Edits at the interface of a minibinder and an Actinoplanes SAF domain-containing protein

The target was a SAF domain-containing protein from Actinoplanes, or possibly one domain of it: MPSGTVGVPIRLADPTALSLVKPGNRVDLLRLDDKGATTPVAAAALVLTVTGASDPTTGGLLLALPPAEAERAVVTSDHGFAILIRPG

The starting design was a 68-residue minibinder: QSLREIFKRKLKKLSKKQQKRARKIVKNVRKYARENGIDQYLVIISAFDKGEEPLDMPYDEEDEEELN

A model of the two together, with the target as the first chain:
């Protein structure tokens, strides 16, 4: 776990999407509204684990986020996220 | 099997409202990526709205052009 970060779970229910992300990937997290507007929450966050390949109720990612980004990520969102997976 | 084929198939199954929302998300993510110097990427949309089916779809930067 990178120094100065906390683990933040992000729920993903789609198995196809879960297969695209690996531990060690870097992702940007964008909060969505009901019309498709985006609000950046986190940049280049480390993916620590990918869960739920074998458990239908717990699909998701665990991201390492600095506290400021983590606070933004846990703000209640009624509309979900877009997750941008960086190359490399 | 390809992300392009998955993207097209999922898009066609969405309501008109969710198709419009997906196009807006794609446009906004492209703007974000451009502003941050990200040339190649994959995106997972995991979106919901009360009263609509969930909008769950992956795509990459090449699939963006198919929405225009």

The site centred on the target strand from F81 to I85, which paired with the binder's first strand through backbone hydrogen bonds. Target L12, A17 and L20 formed a hydrophobic patch beside the acidic D14, while the binder's second helix lay across target L30, L32 and the turn around G36. All structures and outcomes described here were computed, and none came from a measurement of affinity. Each mutant was compared with the parent sequence, meaning the best design up to that point.

I6->S, in the binder's first helix, scored level with the parent sequence and was not kept. The isoleucine had only grazed target T16, so there was apparently little to lose when serine made no lasting contact.

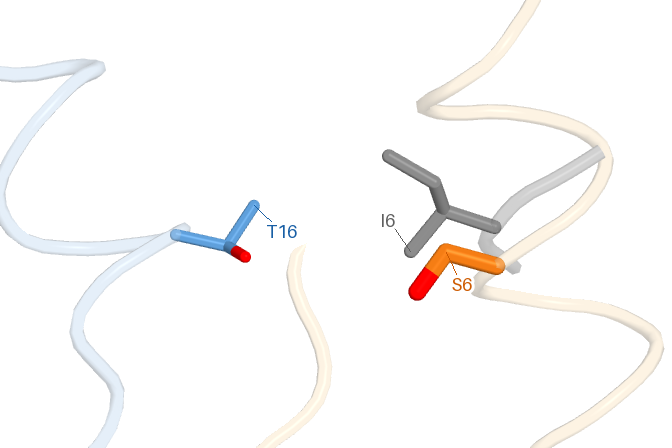
I6->S beside target T16, with the old side chain gray, the new one orange and target residues blue. Throughout, dashed lines are the polar contacts of just the one model drawn; the description keeps to bonds found in a majority of the models.

P58->M, in the second strand, was predicted to stabilize the complex and was carried forward. Proline had rested against target L20, whereas methionine also reached T16 and A17. Its longer, flexible, nonpolar side chain probably covered this target helix more fully.

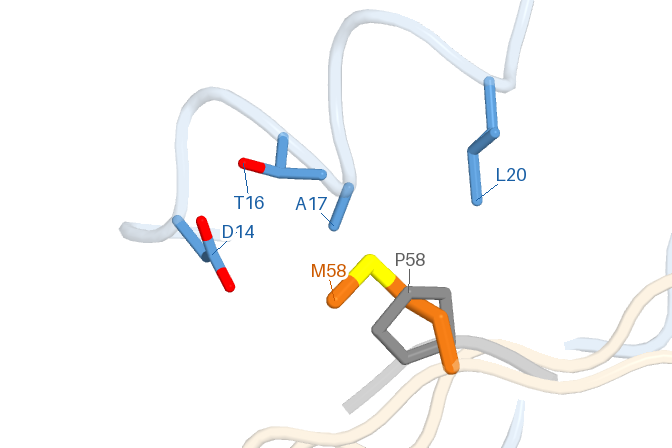
P58->M with target D14, T16, A17 and L20.

With K24->R + S46->H + A47->M, computed binding went up, and this mutant became the parent sequence. In the first strand, histidine kept serine's backbone hydrogen bond to target F81 and added packing against L12 and F81. Binder D56 also gained hydrogen bonds to the backbone of target A13 and D14, and binder D49 no longer sat near the like-charged target D34. Arginine met target G36 as lysine had, and methionine hardly engaged the target. Histidine is thus a plausible contributor, though no edit was isolated.

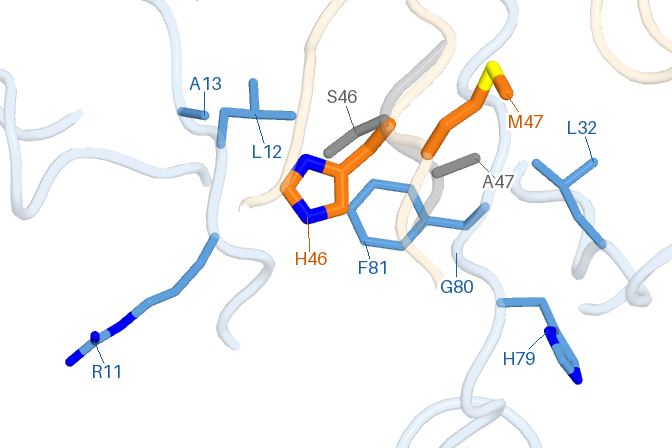
S46->H + A47->M near target L12, H79, G80 and F81.

I38->K, in the loop after the second helix, scored far below the parent sequence. Isoleucine had lain against target L84 and R86, and lysine exchanged these contacts for a salt bridge with target D28. Binder I44 also lost target L12. The new ion pair seemingly could not repay the lost nonpolar packing.

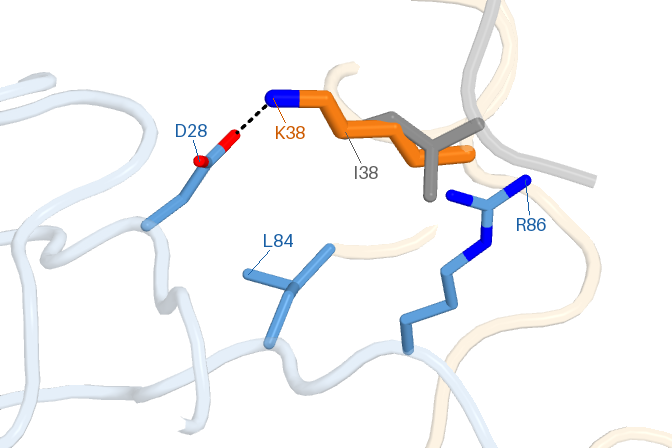
I38->K with target D28, L84 and R86.

Q40->G + F48->R, in the loops flanking the first strand, was predicted to be advantageous, and both edits were retained. Arginine preserved the backbone pairing with target H79, gave up packing against D78 and added a hydrogen bond to the backbone of S77. Binder position 40 remained peripheral. Either the new bond or glycine's conformational freedom could have helped.

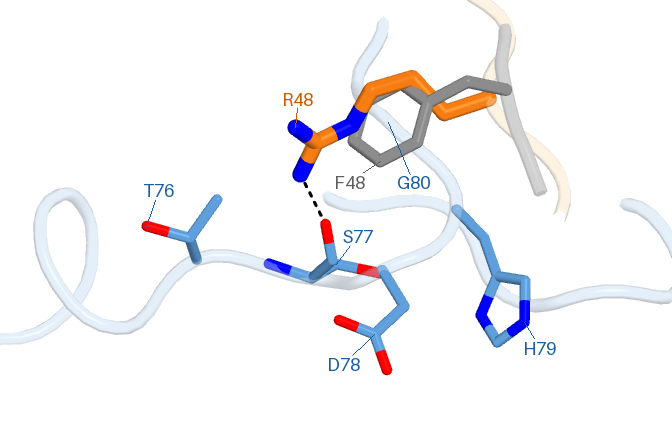
F48->R beside the target loop from T76 to G80.

Computed binding went down with K10->T + M47->R, which was discarded. Threonine in the first helix could not replace lysine's salt bridge to target D14, while either residue at binder position 47 only brushed target H79. The lost charge pair was the likelier cause.

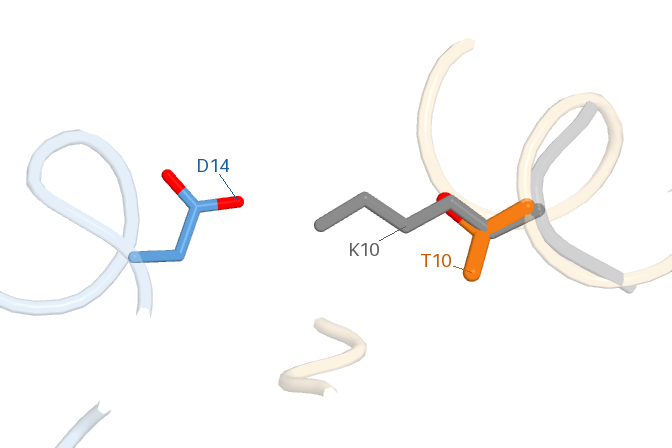
K10->T beside target D14.

G40->S + I44->L scored below the parent sequence. Serine, like glycine, scarcely reached target P87. In the first strand, leucine held the backbone bond to target I83 and the contacts with A17 and I85 but lost L12, and binder D56 lost target A17. Leucine may suit a strand less well than the beta-branched isoleucine, although removing the glycine could also have mattered.

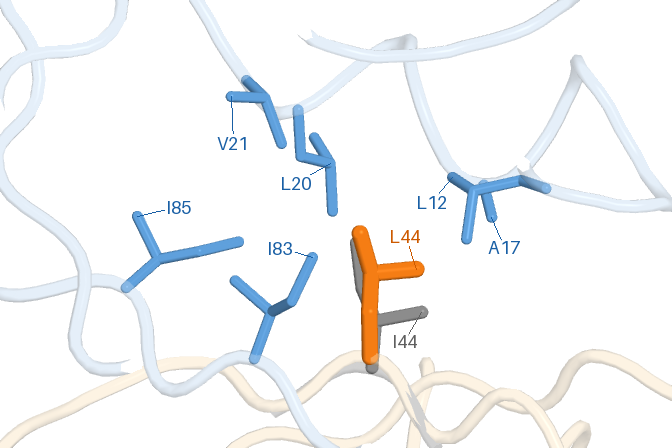
I44->L among target L12, A17, I83 and I85.

R24->M + Y32->F + D49->A was predicted to be tolerated, with no gain to carry forward. In the second helix, phenylalanine lost tyrosine's hydrogen bond to target D28 but still lay against D28, L30, P40 and L84, suggesting that the ring mattered more than the hydroxyl. Methionine maintained contact with target G36, and alanine stayed marginal. Binder R48 lost its bond to target S77, so that bond appeared dispensable here.

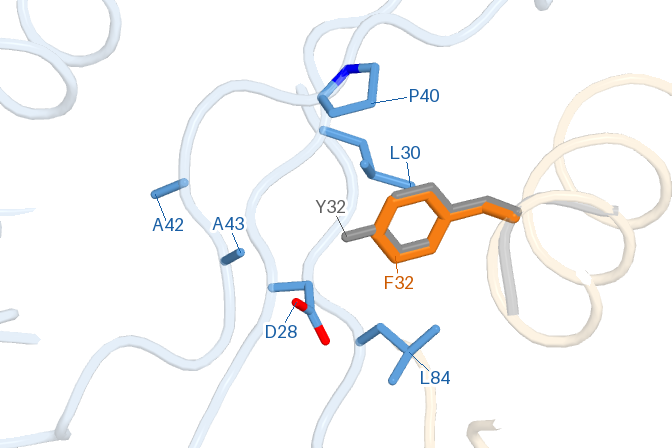
Y32->F with target D28, L30, P40 and L84.

R21->V + I45->K + D56->L was predicted to destabilize the complex severely. In the second strand, aspartate had hydrogen-bonded to the backbone of target A13 and D14 and contacted L12 and A17, whereas leucine met only T16. Valine lost arginine's bonds to the backbone of target D33 and H79, and lysine brought a charge near the nonpolar target L32 and F81. Binder R48 also lost its pairing with target H79. Several parts of the interface had therefore changed at once.

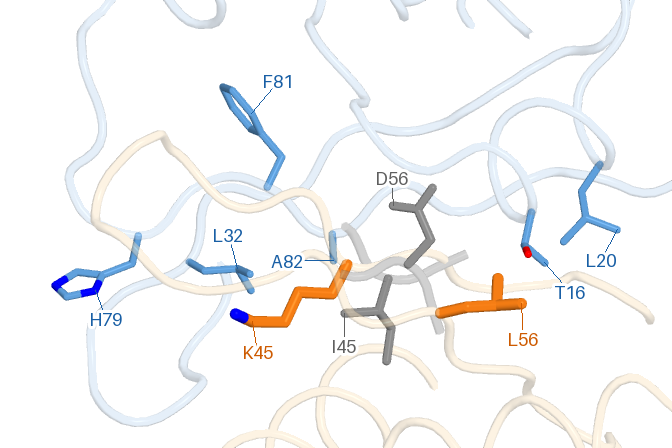
D56->L + I45->K near target T16, L20, L32 and F81, with the old binder superimposed on the new pose.

R21->Y + L42->M left computed binding essentially unchanged, and the parent sequence stood. From the second helix, tyrosine kept a hydrogen bond to the backbone of target D33 and lay along D34 to G36, though the H79 bond disappeared. In the first strand, methionine reproduced leucine's contacts with target L20 and I85, including the backbone pairing, as might be expected of a similar hydrophobic residue.

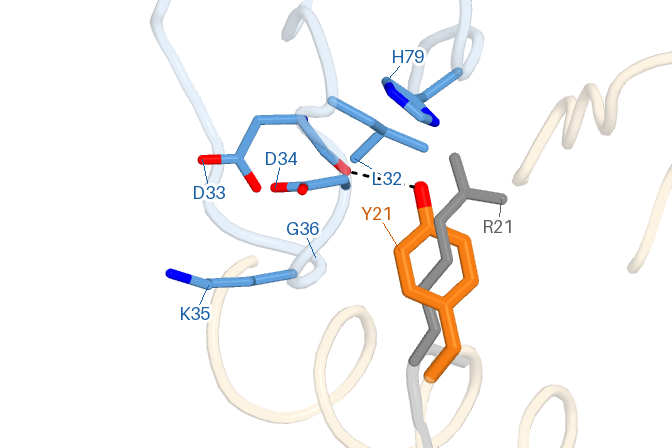
R21->Y with target L32 to G36 and H79.

N28->D + L42->M scored about the same as the parent sequence and was not adopted. The new aspartate in the second helix hydrogen-bonded to the backbone of target T38 in place of G36, apparently an even exchange. Methionine again behaved like leucine.

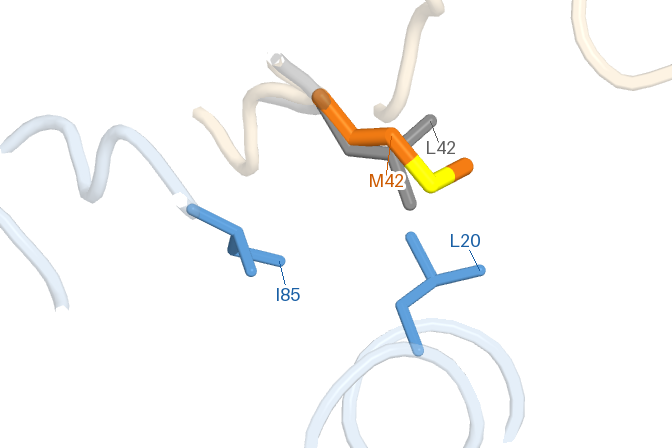
L42->M with target L20 and I85.

I25->S, in the second helix, was predicted to be neutral and was set aside. Serine largely withdrew from target L32 and G36, which isoleucine had covered. Binder R21 gained packing against target H79 while binder R48 lost target G80, but the contacts did not clearly explain why losing a hydrophobic side chain cost so little.

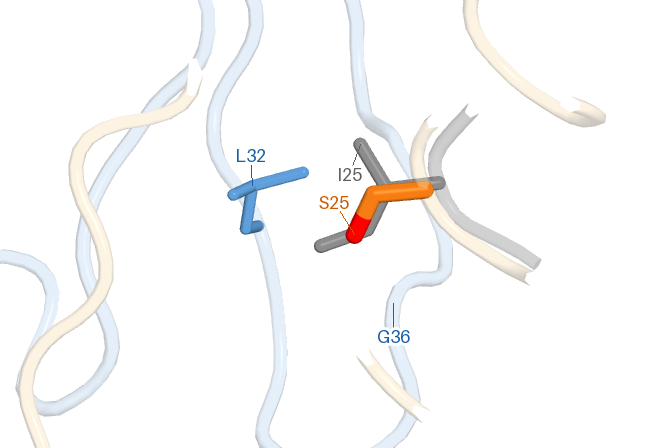
I25->S beside target L32 and G36.

For L3->A + R24->E + I44->F, computed binding went down sharply. Alanine in the first helix lost target L20, while glutamate still met G36. Phenylalanine kept the backbone bond to target I83 but shifted from A17 and I85 toward D14 and F81. Binder K10 lost its salt bridge, and binder H46 and D56 both lost target L12. The bulky ring may have crowded its neighbours, though its effect was not separated from the other edits.

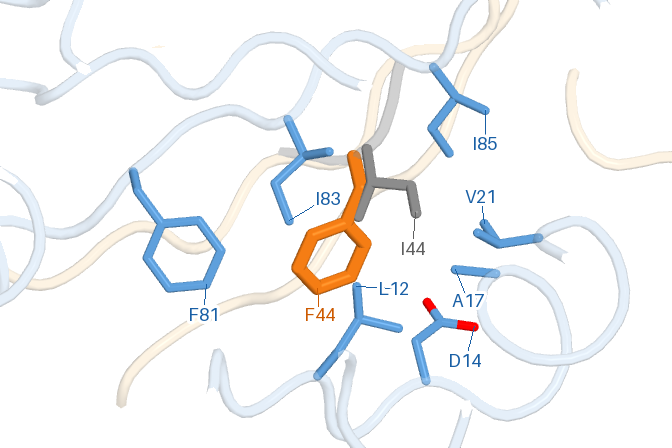
I44->F among target L12, D14, A17, F81 and I85.

R48->F + D56->F was predicted to be damaging. Restoring phenylalanine at binder position 48 removed the hydrogen bond to target S77, and the ring at 56 stayed against target L12 to D14 without aspartate's hydrogen bonds. The binder's K10 salt bridge and its H46 contact with target L12 also vanished. These exposed stretches of target backbone seemed to prefer polar partners.

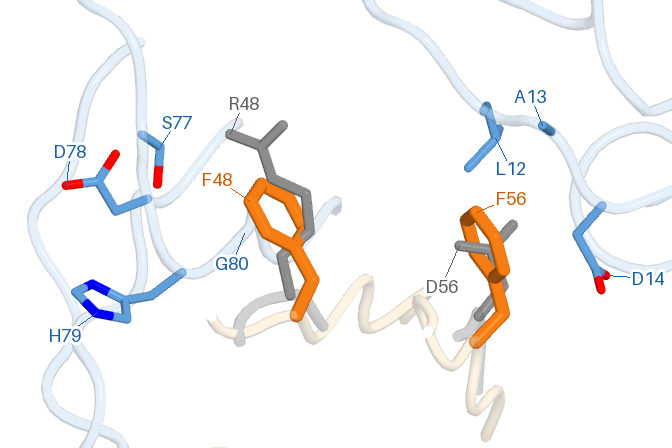
R48->F + D56->F with target L12 to D14 and S77 to G80.

N28->S scored on a par with the parent sequence and was not retained. Serine replaced the bond to target G36 with one to T38, suggesting that various small polar residues could serve at this point on the second helix.

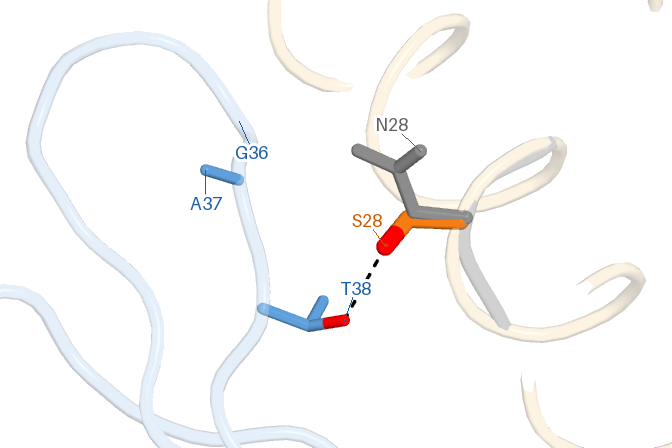
N28->S with target G36, A37 and T38.

Y41->L, just before the first strand, scored below the parent sequence. Tyrosine had leaned on target L84, which leucine scarcely reached. Binder V29 and V43 picked up contact with that residue, while binder D56 lost target A17. The aromatic ring probably provided coverage that the smaller aliphatic groups could not match.

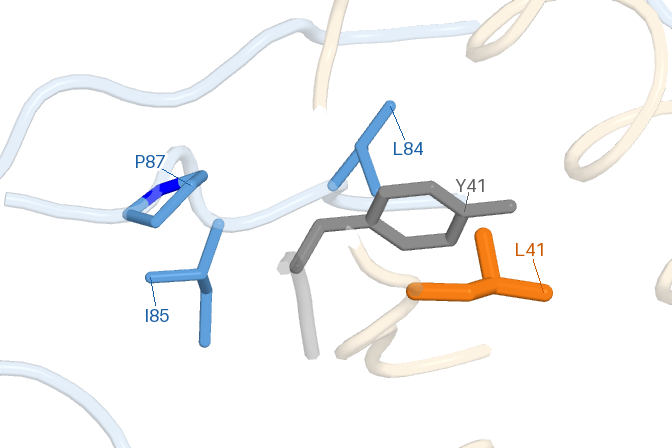
Y41->L with target L84, I85 and P87.

I44->V was predicted to be tolerated, without displacing the parent sequence. Valine kept target A17 and the backbone bond to I83 but lost L12 and I85. Loss of L12 alone was therefore unlikely to explain the earlier mutant containing I44->L. A preference for compact, beta-branched residues would fit every variant at this position.

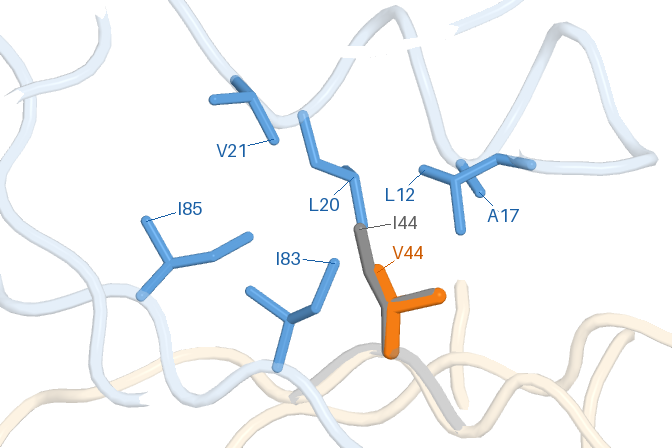
I44->V among target L12, A17, I83 and I85.

R21->V alone made no appreciable difference to computed binding and was not kept. Valine touched target K35 but lost the hydrogen bonds to D33 and H79. The large drop in the earlier triple mutant therefore probably arose from I45->K, D56->L or an interaction among its edits.

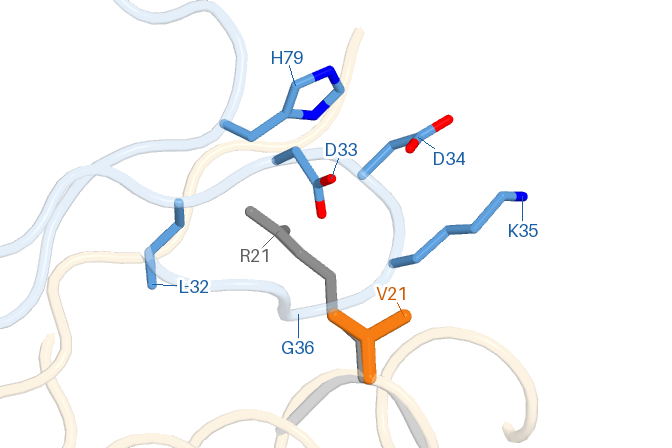
R21->V with target D33, D34, K35 and H79.

The best design overall carried K24->R + Q40->G + S46->H + A47->M + F48->R + P58->M, scored far above the start and had a confidently predicted interface: QSLREIFKRKLKKLSKKQQKRARRIVKNVRKYARENGIDGYLVIIHMRDKGEEPLDMMYDEEDEEELN

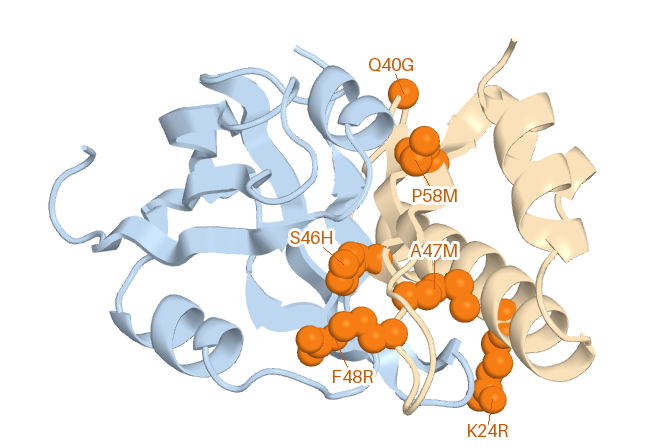
The whole final complex, with the target pale blue, the binder pale orange and side chains that differ from the start as orange spheres.

For this target, the predictions favored a binder whose residues 42, 44, 46 and 48 paired with the backbone of target I85, I83, F81 and H79, with nonpolar packing on either side. On one side, binder I38 and the aromatic Y41 covered target L84. On the other, methionine at binder position 58 and isoleucine or valine at 44 met the patch around target A17. Evidence from combined edits also favored binder H46 against target L12 and F81, binder K10 opposite target D14, binder D56 along the backbone of target A13 and D14, and binder R48 together with G40.

Binder positions 6, 21, 25 and 28 accepted substitution with little predicted effect, as did 32 when it stayed aromatic and 42 when it stayed hydrophobic. The predictions argued most directly against lysine at 38 and leucine at 41. Less certainly, they disfavored a bulky ring at 44, lysine at 45, loss of the positive charge at 10 and hydrophobic replacements for the aspartate at 56.